Designing a minibinder against a Burkholderiales transmembrane protein

The target is a transmembrane protein from Burkholderiales, possibly a single domain of it, with this sequence: MSRFLSFLTVLLALAACTPAFNWRDVHPEGTRLNLLLPCKPDTAHKVVPLGGQPTTLAMLGCDAGGATFAVAVADVGDAARAASVLALWQELTLANMKAAPGSRQPFALAIPGASAGVPVTRVQAQGQRADGTAVSGQAAYFAQGSQVFQVVMYAPQIAPEVADTFFSSLKFE

The starting design is a 65-residue minibinder: KVYKLDDDLEVEVDDDDFSEEDVKELIELYKEYKKGGGKPSDKYSKKALRIFYFIVLFLFMVDIQ

Backbone model:
């Protein structure tokens, strides 16, 4: 009787510990970037006027645990353009989410193998999803060579430990 | 498989069970979204809706209002 109850207790504990996030290594095609995503990603690409020139942007993304995770990459054709394109991209995203004034909050981030002459930034802001619902967003902006990257997490409230797991996984090989 | 949703937009769906019906629904969802449509109706398949919401995120990250 007690051994049977002990097995049921262990089984219930294992089920209760099943994670909402299934972190796996992901390597965006055509890049040297590695990161963790908590789910199997979908992929899309679009030609966008990033930095004032037609640029193919590719994105991988997925939803897990009530949060959205994505990585986007574009080759801007010239490493000298990376910093200015990333700055414009940050302002575009903040404008699209209608970021609340004064809500922008910086976070420290180091990405092994990112281009040394281009700032690595990680910021959180409060704003709205495309459907107008309130959202918190964190984004990292960085470059390697002529490739620029935006890595984002969106949630109603961002769990700091989940965000740190995600953003600290970024590295180039 | 890669599906073209617009002149300059392609999505890759790694799902052998993504049917021609799912593709048709995804295209309709995208057209409604471009016209300023609200929340999509519940008539659409879960597979089409999942890809559609991913595309909405993509456009949100890069598009100017």

All structures here are predictions, and every binding outcome is computed from them, not measured.

The first variant carries Glu10Arg, Glu12Ser and Asp63Arg, and it scores level with the starting design, which remains the running best. Binder positions 10 and 12 lie on a strand and keep their backbone hydrogen bonds to target His45 and Thr43, which may explain why their side chains can change. Arg10 gives up the glutamate's other contacts with His45, and Arg63 only grazes target Asn96, where the aspartate made a hydrogen bond.

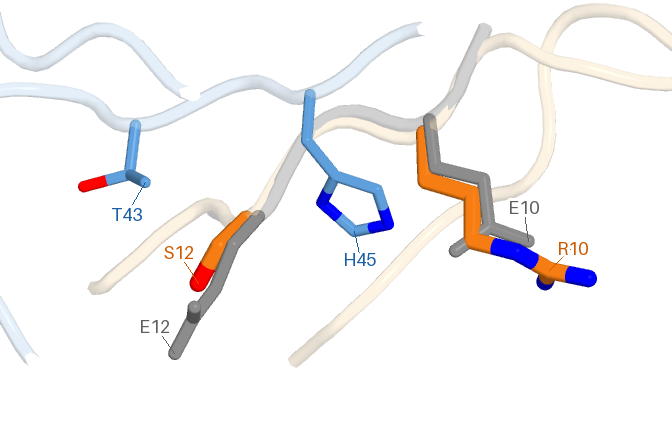
Glu10Arg and Glu12Ser are shown beside target Thr43 and His45, with old side chains in gray, new ones in orange and target residues in blue. Throughout, dashed lines are the polar contacts of just the one model drawn; the text follows the consensus of the predictions, so the two can differ.

Asp8Trp with Phe58Leu leaves computed binding about where it was. In a binder loop, Trp8 trades a salt bridge with target Lys46 for contact with Val47, keeping the backbone bond to that valine. On the binder's second helix, the smaller Leu58 still covers target Ala44, Lys46 and Met59 but no longer reaches His45 or Leu57. Neither mutation is kept.

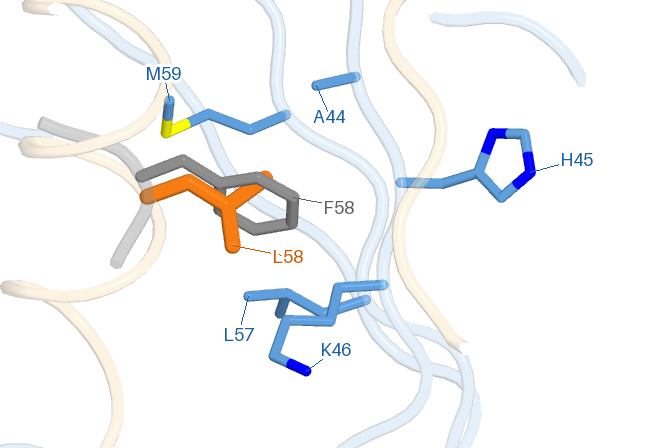
Phe58Leu is shown with target Ala44, His45, Lys46, Leu57 and Met59.

Combining Asp8Lys, Ile55Val and Asp63Ser also makes no real difference to computed binding. Reversing the charge at binder position 8 removes the salt bridge to target Lys46, while the backbone bond to Val47 survives. Val55 loses a marginal contact with target Ala44, and Ser63 loses the hydrogen bond to Asn96. The salt bridge appears dispensable.

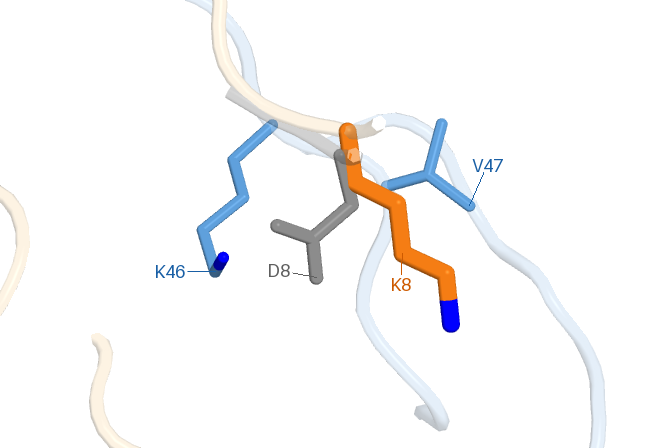
Asp8Lys is shown with target Lys46 and Val47.

With Asp8Asn, Gly38Thr and Ile64Pro, computed binding goes up, and this variant becomes the running best. Asn8 lacks the salt bridge, but its amide can donate a hydrogen bond and adds one to the backbone of target Val47. Near the binder's C-terminus, Pro64 rests against target Leu92, which isoleucine only brushed, and Gln65 gains a backbone bond to Asn96. Thr38 makes no lasting contact. Either loop 8 or the tail could account for the gain.

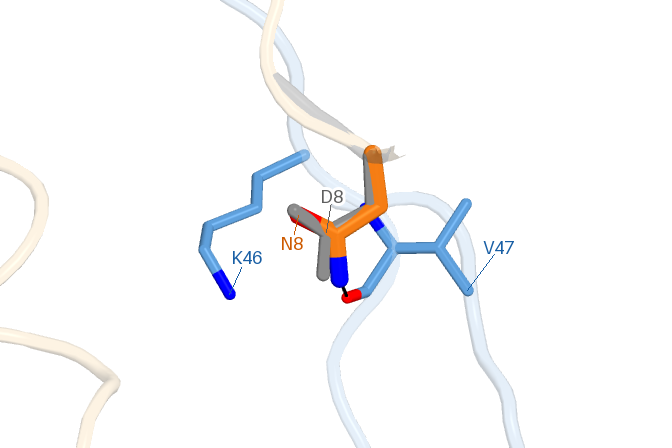
Asp8Asn is shown with target Lys46 and Val47.

Asn8Leu and Phe54Ile together score below the running best. The binder's Phe54 lies across the target's sheet, touching Asp42, Thr43, Ala44, Met59, Leu60 and Gly61. Isoleucine reaches only Gly61 and Cys62, so its short, branched shape probably covers this surface poorly. Leu8 also loses the asparagine's extra hydrogen bond.

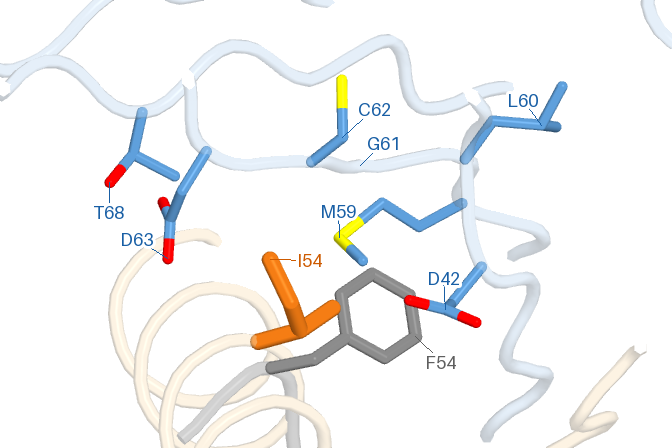
Phe54Ile is shown with target Asp42, Met59, Leu60, Gly61 and Cys62.

Pairing Phe58Leu with Phe60Met raises computed binding, and both are carried forward. Leu58 again covers target Ala44, Lys46 and Met59. The binder's Met60 keeps the backbone bond to target Asn96 and contact with Ala130, but lets go of Met97 and Arg129. Its Asn8 gains a hydrogen bond to Lys46. Both new side chains touch less of the target, so the contacts do not readily explain the improvement.

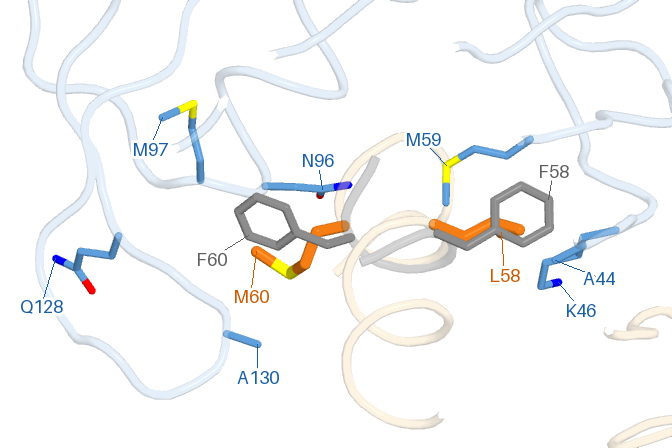
Phe60Met and Phe58Leu are shown with target Ala44, Lys46, Met59, Asn96, Met97 and Ala130.

Computed binding goes down with Leu59Phe and Met61Glu. The binder's Phe59 leans on target Lys46 as leucine did. Its Met61, on the same helix, sits against target Ala72 and Gln150, with backbone bonds to Trp89 and Thr93. Glutamate keeps those bonds and adds others to Gln150 and Tyr154, but they may not repay the cost of placing a charge in largely nonpolar surroundings. The binder's Asn8 also loses its side-chain hydrogen bonds.

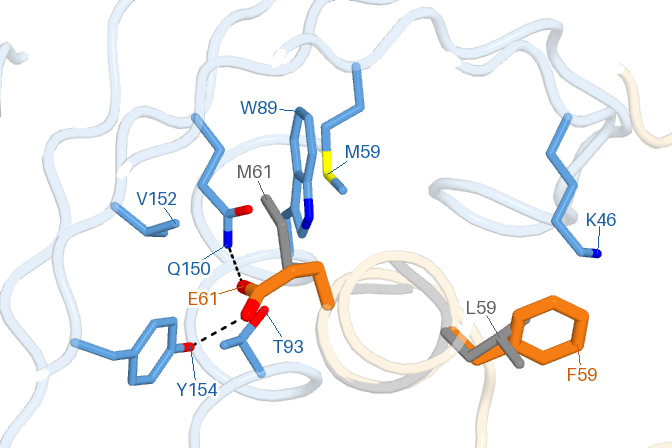
Met61Glu and Leu59Phe are shown with target Lys46, Trp89, Thr93, Gln150, Val152 and Tyr154.

A variant with Asn8Leu and Thr38Ser matches the running best in computed binding without replacing it. Leu8 gives up side-chain hydrogen bonds to target Lys46 and Val47 but retains the backbone pairing, and Ser38 loses the contact that threonine now makes with target Asp131. Since Leu8 is tolerated here, Phe54Ile is the likelier cause of the earlier drop.

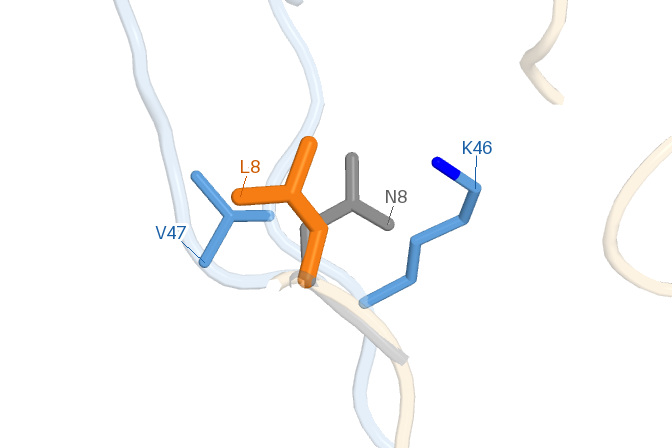
Asn8Leu is shown with target Lys46 and Val47.

Phe54Pro, Pro64Ile and Gln65Glu send computed binding far down. Proline removes the ring that spanned the target's sheet and, lacking a backbone NH, probably strains the binder's helix. The binder shifts on the target: Pro54 meets target Gly61, Cys62 and Asp63, Ile64 moves from Leu92 to Leu50 and Trp89, and Glu65 loses Asn96. Position 54 is a natural suspect, though the tail changes may contribute.

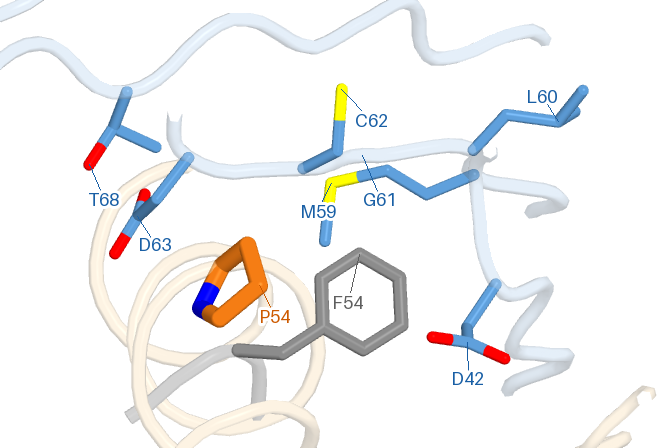
Phe54Pro is shown with target Asp42, Met59, Gly61, Cys62 and Asp63.

The variant with Glu10Ser, Val11Trp and Ile51Lys scores below the running best. Ser10 preserves the strand pairing with target His45. Trp11 adds a hydrogen bond to target Asp42, and Lys51 forms a salt bridge with it in place of nonpolar contact. However, the binder's Arg50 loses its own bridge to Asp42, and its Phe54 slides off Thr43 and Ala44. The added bulk may be displacing more useful contacts.

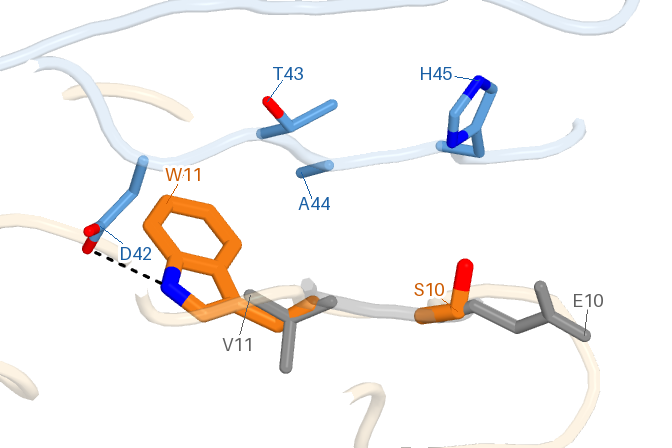
Val11Trp and Glu10Ser are shown with target Asp42, Thr43, Ala44 and His45.

Asn8Asp, Met61Ser and Val62Phe produce a large fall in computed binding. Asp8 restores the salt bridge to target Lys46. Ser61 hydrogen bonds to target Gln150 but loses Ala72 and the backbone bond to Trp89. Phe62 keeps valine's contacts with target Val48, Leu57 and Trp89 and extends to Met59 and Ala72. A plausible reading is that serine underfills the methionine's space, while the neighboring ring is a poor substitute or crowds the site.

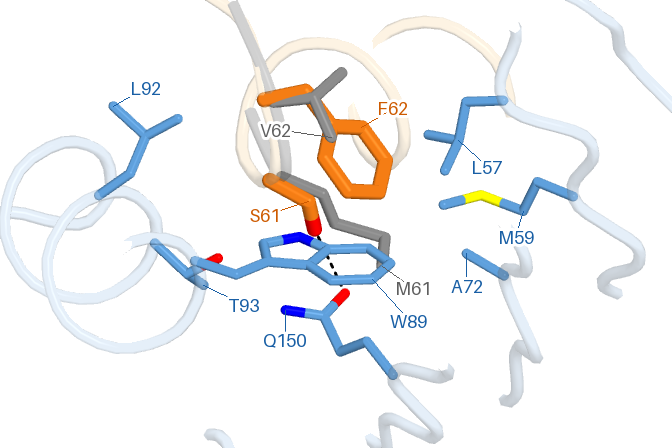
Met61Ser and Val62Phe are shown with target Leu57, Met59, Ala72, Trp89, Thr93 and Gln150.

Asp14Glu, Leu59Val and Met60Ile lower computed binding. In the loop after the binder's strand, Glu14 keeps the salt bridge to target Lys40, while the backbone bond moves from Lys40 to Asp42. Val59 no longer reaches target Lys46. Ile60 touches the same residues as methionine, but the binder's Gln65 loses its bond to Asn96. Adjacent beta-branched residues may also suit the helix poorly.

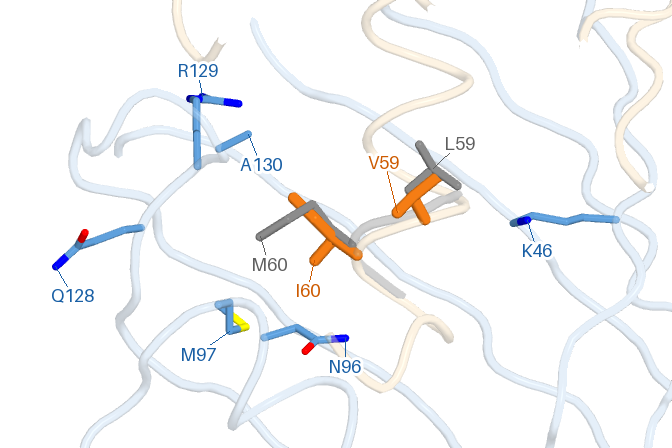
Met60Ile and Leu59Val are shown with target Lys46, Asn96, Met97 and Ala130.

Ile51Leu with Met60Phe scores on a par with the running best and is not kept. Leu51 lies against target Asp42 just as isoleucine does. The binder's Phe60 regains target Met97 and Arg129 with no net predicted benefit, which cautions against crediting methionine alone for the earlier gain.

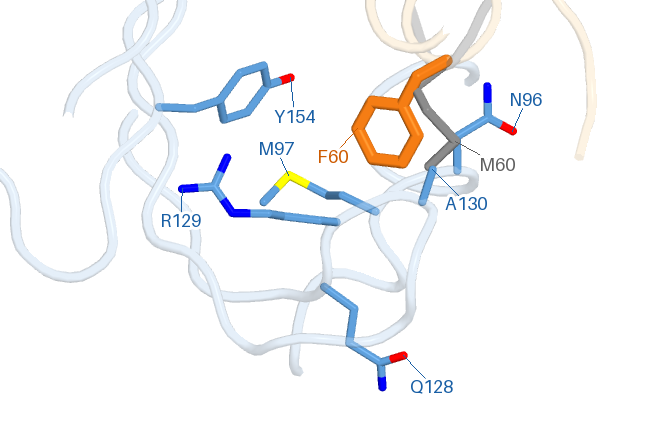
Met60Phe is shown with target Asn96, Met97, Arg129 and Ala130.

Computed binding drops sharply with Asp14Thr and Leu58His. Thr14 exchanges the salt bridge to target Lys40 for hydrogen bonds to Asp42. The binder's His58 leaves target Ala44 and Lys46 and sits against Met59 and Ala70, a greasy patch that probably suits a polar ring badly. The binder's Val11 and Leu57 lose contacts too. Either mutation could be responsible.

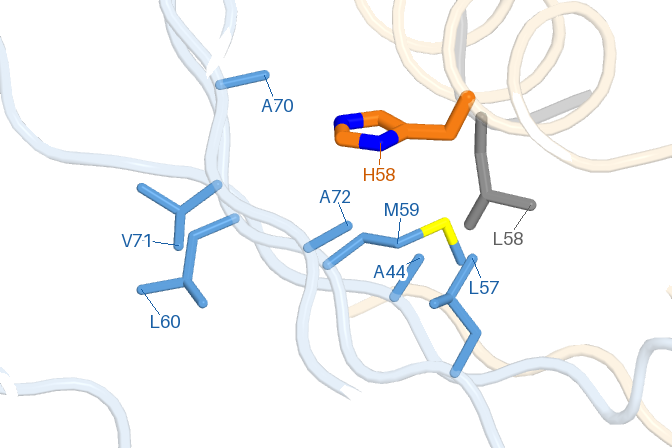
Leu58His is shown with target Ala44, Leu57, Met59 and Ala70.

Leu59Tyr, Val62Thr and Asp63Val score above the running best, and this variant takes its place. The binder's Tyr59 both lies against target Lys46 and hydrogen bonds to it, as suits a ring bearing a hydroxyl. Thr62, similar in shape to valine, keeps target Val48, Leu57 and Trp89. Val63 retains the backbone bond to Asn96 but gives up a salt bridge that aspartate had formed with Lys46. The tyrosine may help, but its effect is not isolated.

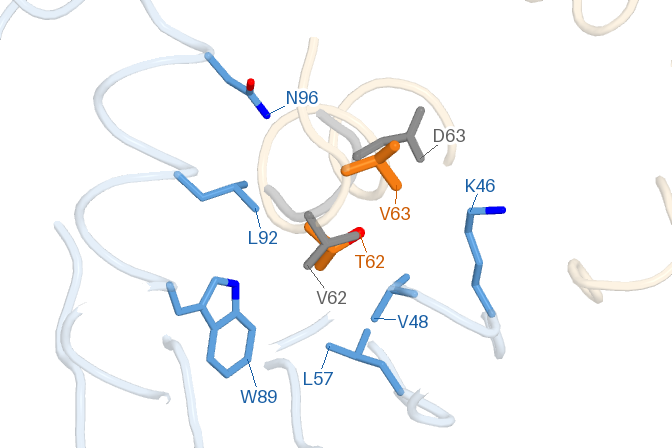
Val62Thr and Asp63Val are shown with target Lys46, Val48, Leu57, Trp89 and Asn96.

Computed binding holds steady with Glu10Ser and Phe54Leu, so the running best stays. Ser10 again keeps the backbone bond to target His45. Leu54 covers nearly the same surface as phenylalanine, missing only target Leu60. Unlike isoleucine and proline, it still reaches Asp42, Thr43, Ala44 and Met59, suggesting that coverage matters more than aromaticity.

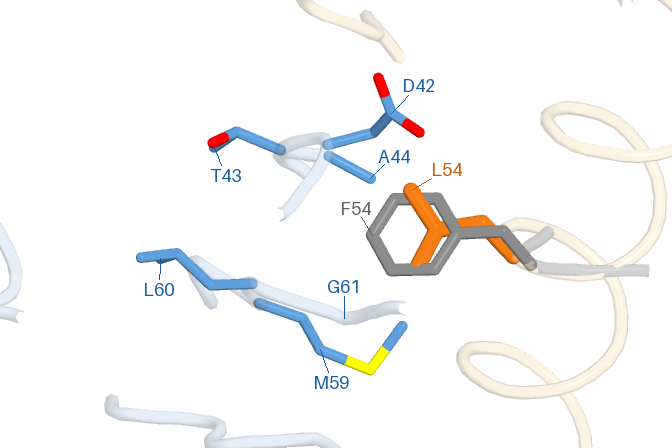
Phe54Leu is shown with target Asp42, Thr43, Ala44, Met59, Leu60 and Gly61.

Lys39Phe, Phe54Leu and Met60Leu bring computed binding down. Leu54 makes the same contacts as in the previous variant, which points toward the other mutations. The binder's Phe39 loses lysine's contact with target Asp131, and its Leu60 keeps Asn96 but loses Ala130, as does its Thr38. A looser hold on this target loop may explain the decline.

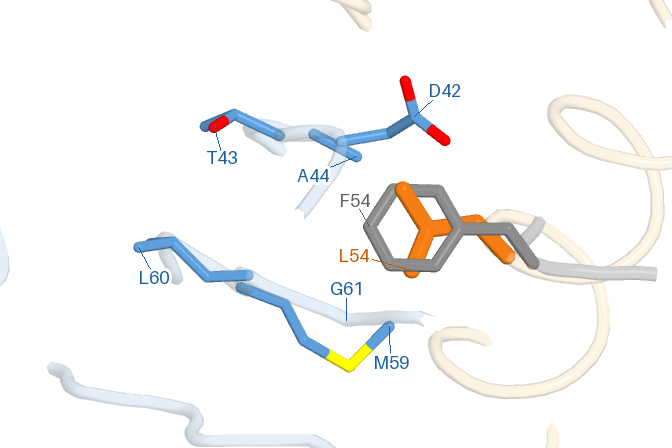
Phe54Leu is shown against target Asp42, Thr43, Ala44, Met59, Leu60 and Gly61.

Glu10Ser with Thr62Ala scores about the same as the running best and is not adopted. The strand pairing with target His45 persists. The binder's Ala62 touches only target Val48, losing Leu57 and Trp89, while its Leu58 picks up target Leu57, perhaps compensating. Tyr59 loses its hydrogen bond to target Lys46, so that bond seems not to be essential.

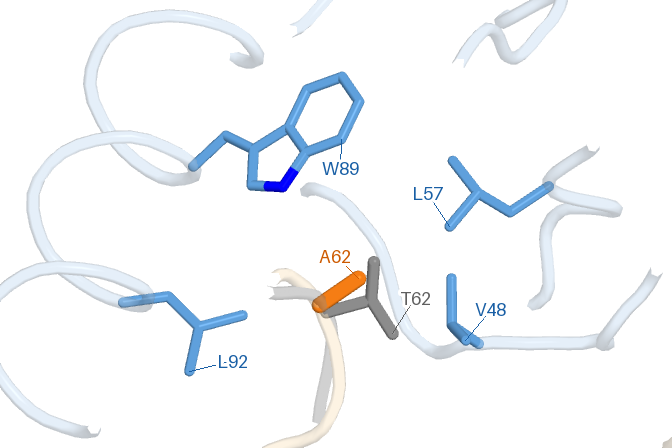
Thr62Ala is shown with target Val48, Leu57, Trp89 and Leu92.

The best design overall carries Asp8Asn, Gly38Thr, Phe58Leu, Leu59Tyr, Phe60Met, Val62Thr, Asp63Val and Ile64Pro. Its computed binding is far above that of the start, and its interface is predicted with confidence. Its sequence is: KVYKLDDNLEVEVDDDDFSEEDVKELIELYKEYKKGGTKPSDKYSKKALRIFYFIVLLYMMTVPQ

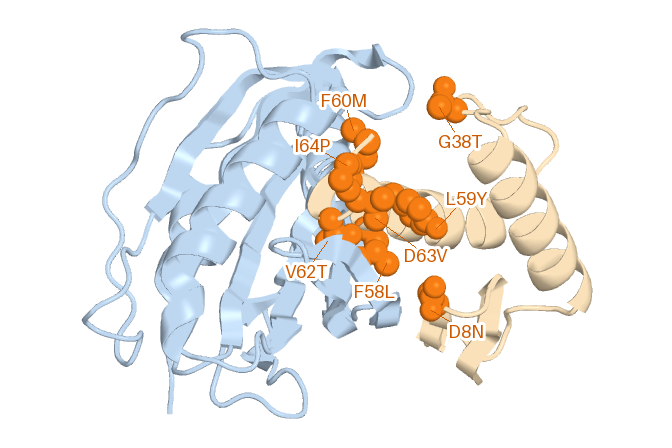
The final complex is shown with the target in pale blue, the binder in pale orange and the side chains that differ from the start as orange spheres.

The predictions favor a binder that pairs a strand with target Thr43, His45 and Val47 and lays a helix across the adjoining sheet. Binder positions 8, 10 and 12 pair through their backbones and accept varied side chains. Around target Lys40 and Asp42, the favored arrangement keeps the binder's Asp14 and Arg50 as salt-bridge partners, with a modest nonpolar residue at 11 and isoleucine or leucine at 51.

On the binder's helix, the predictions favor phenylalanine or leucine at 54 and 58, covering target Ala44 and Met59, and methionine at 61, near Gln150 and Val152. Tyrosine fits at 59 beside target Lys46, methionine or phenylalanine at 60 beside Asn96 and Ala130, and a small residue at 62. In the tail, Pro64 meets target Leu92 and backbone bonds hold Asn96.

Choices to avoid, each seen only alongside other mutations, are isoleucine or proline at binder position 54, polar residues at 58 or 61, bulky rings at 11 or 62, and changes that release target Ala130 and Asp131. Extra hydrogen bonds and salt bridges do not reliably raise predicted binding when they come at the expense of nonpolar fit.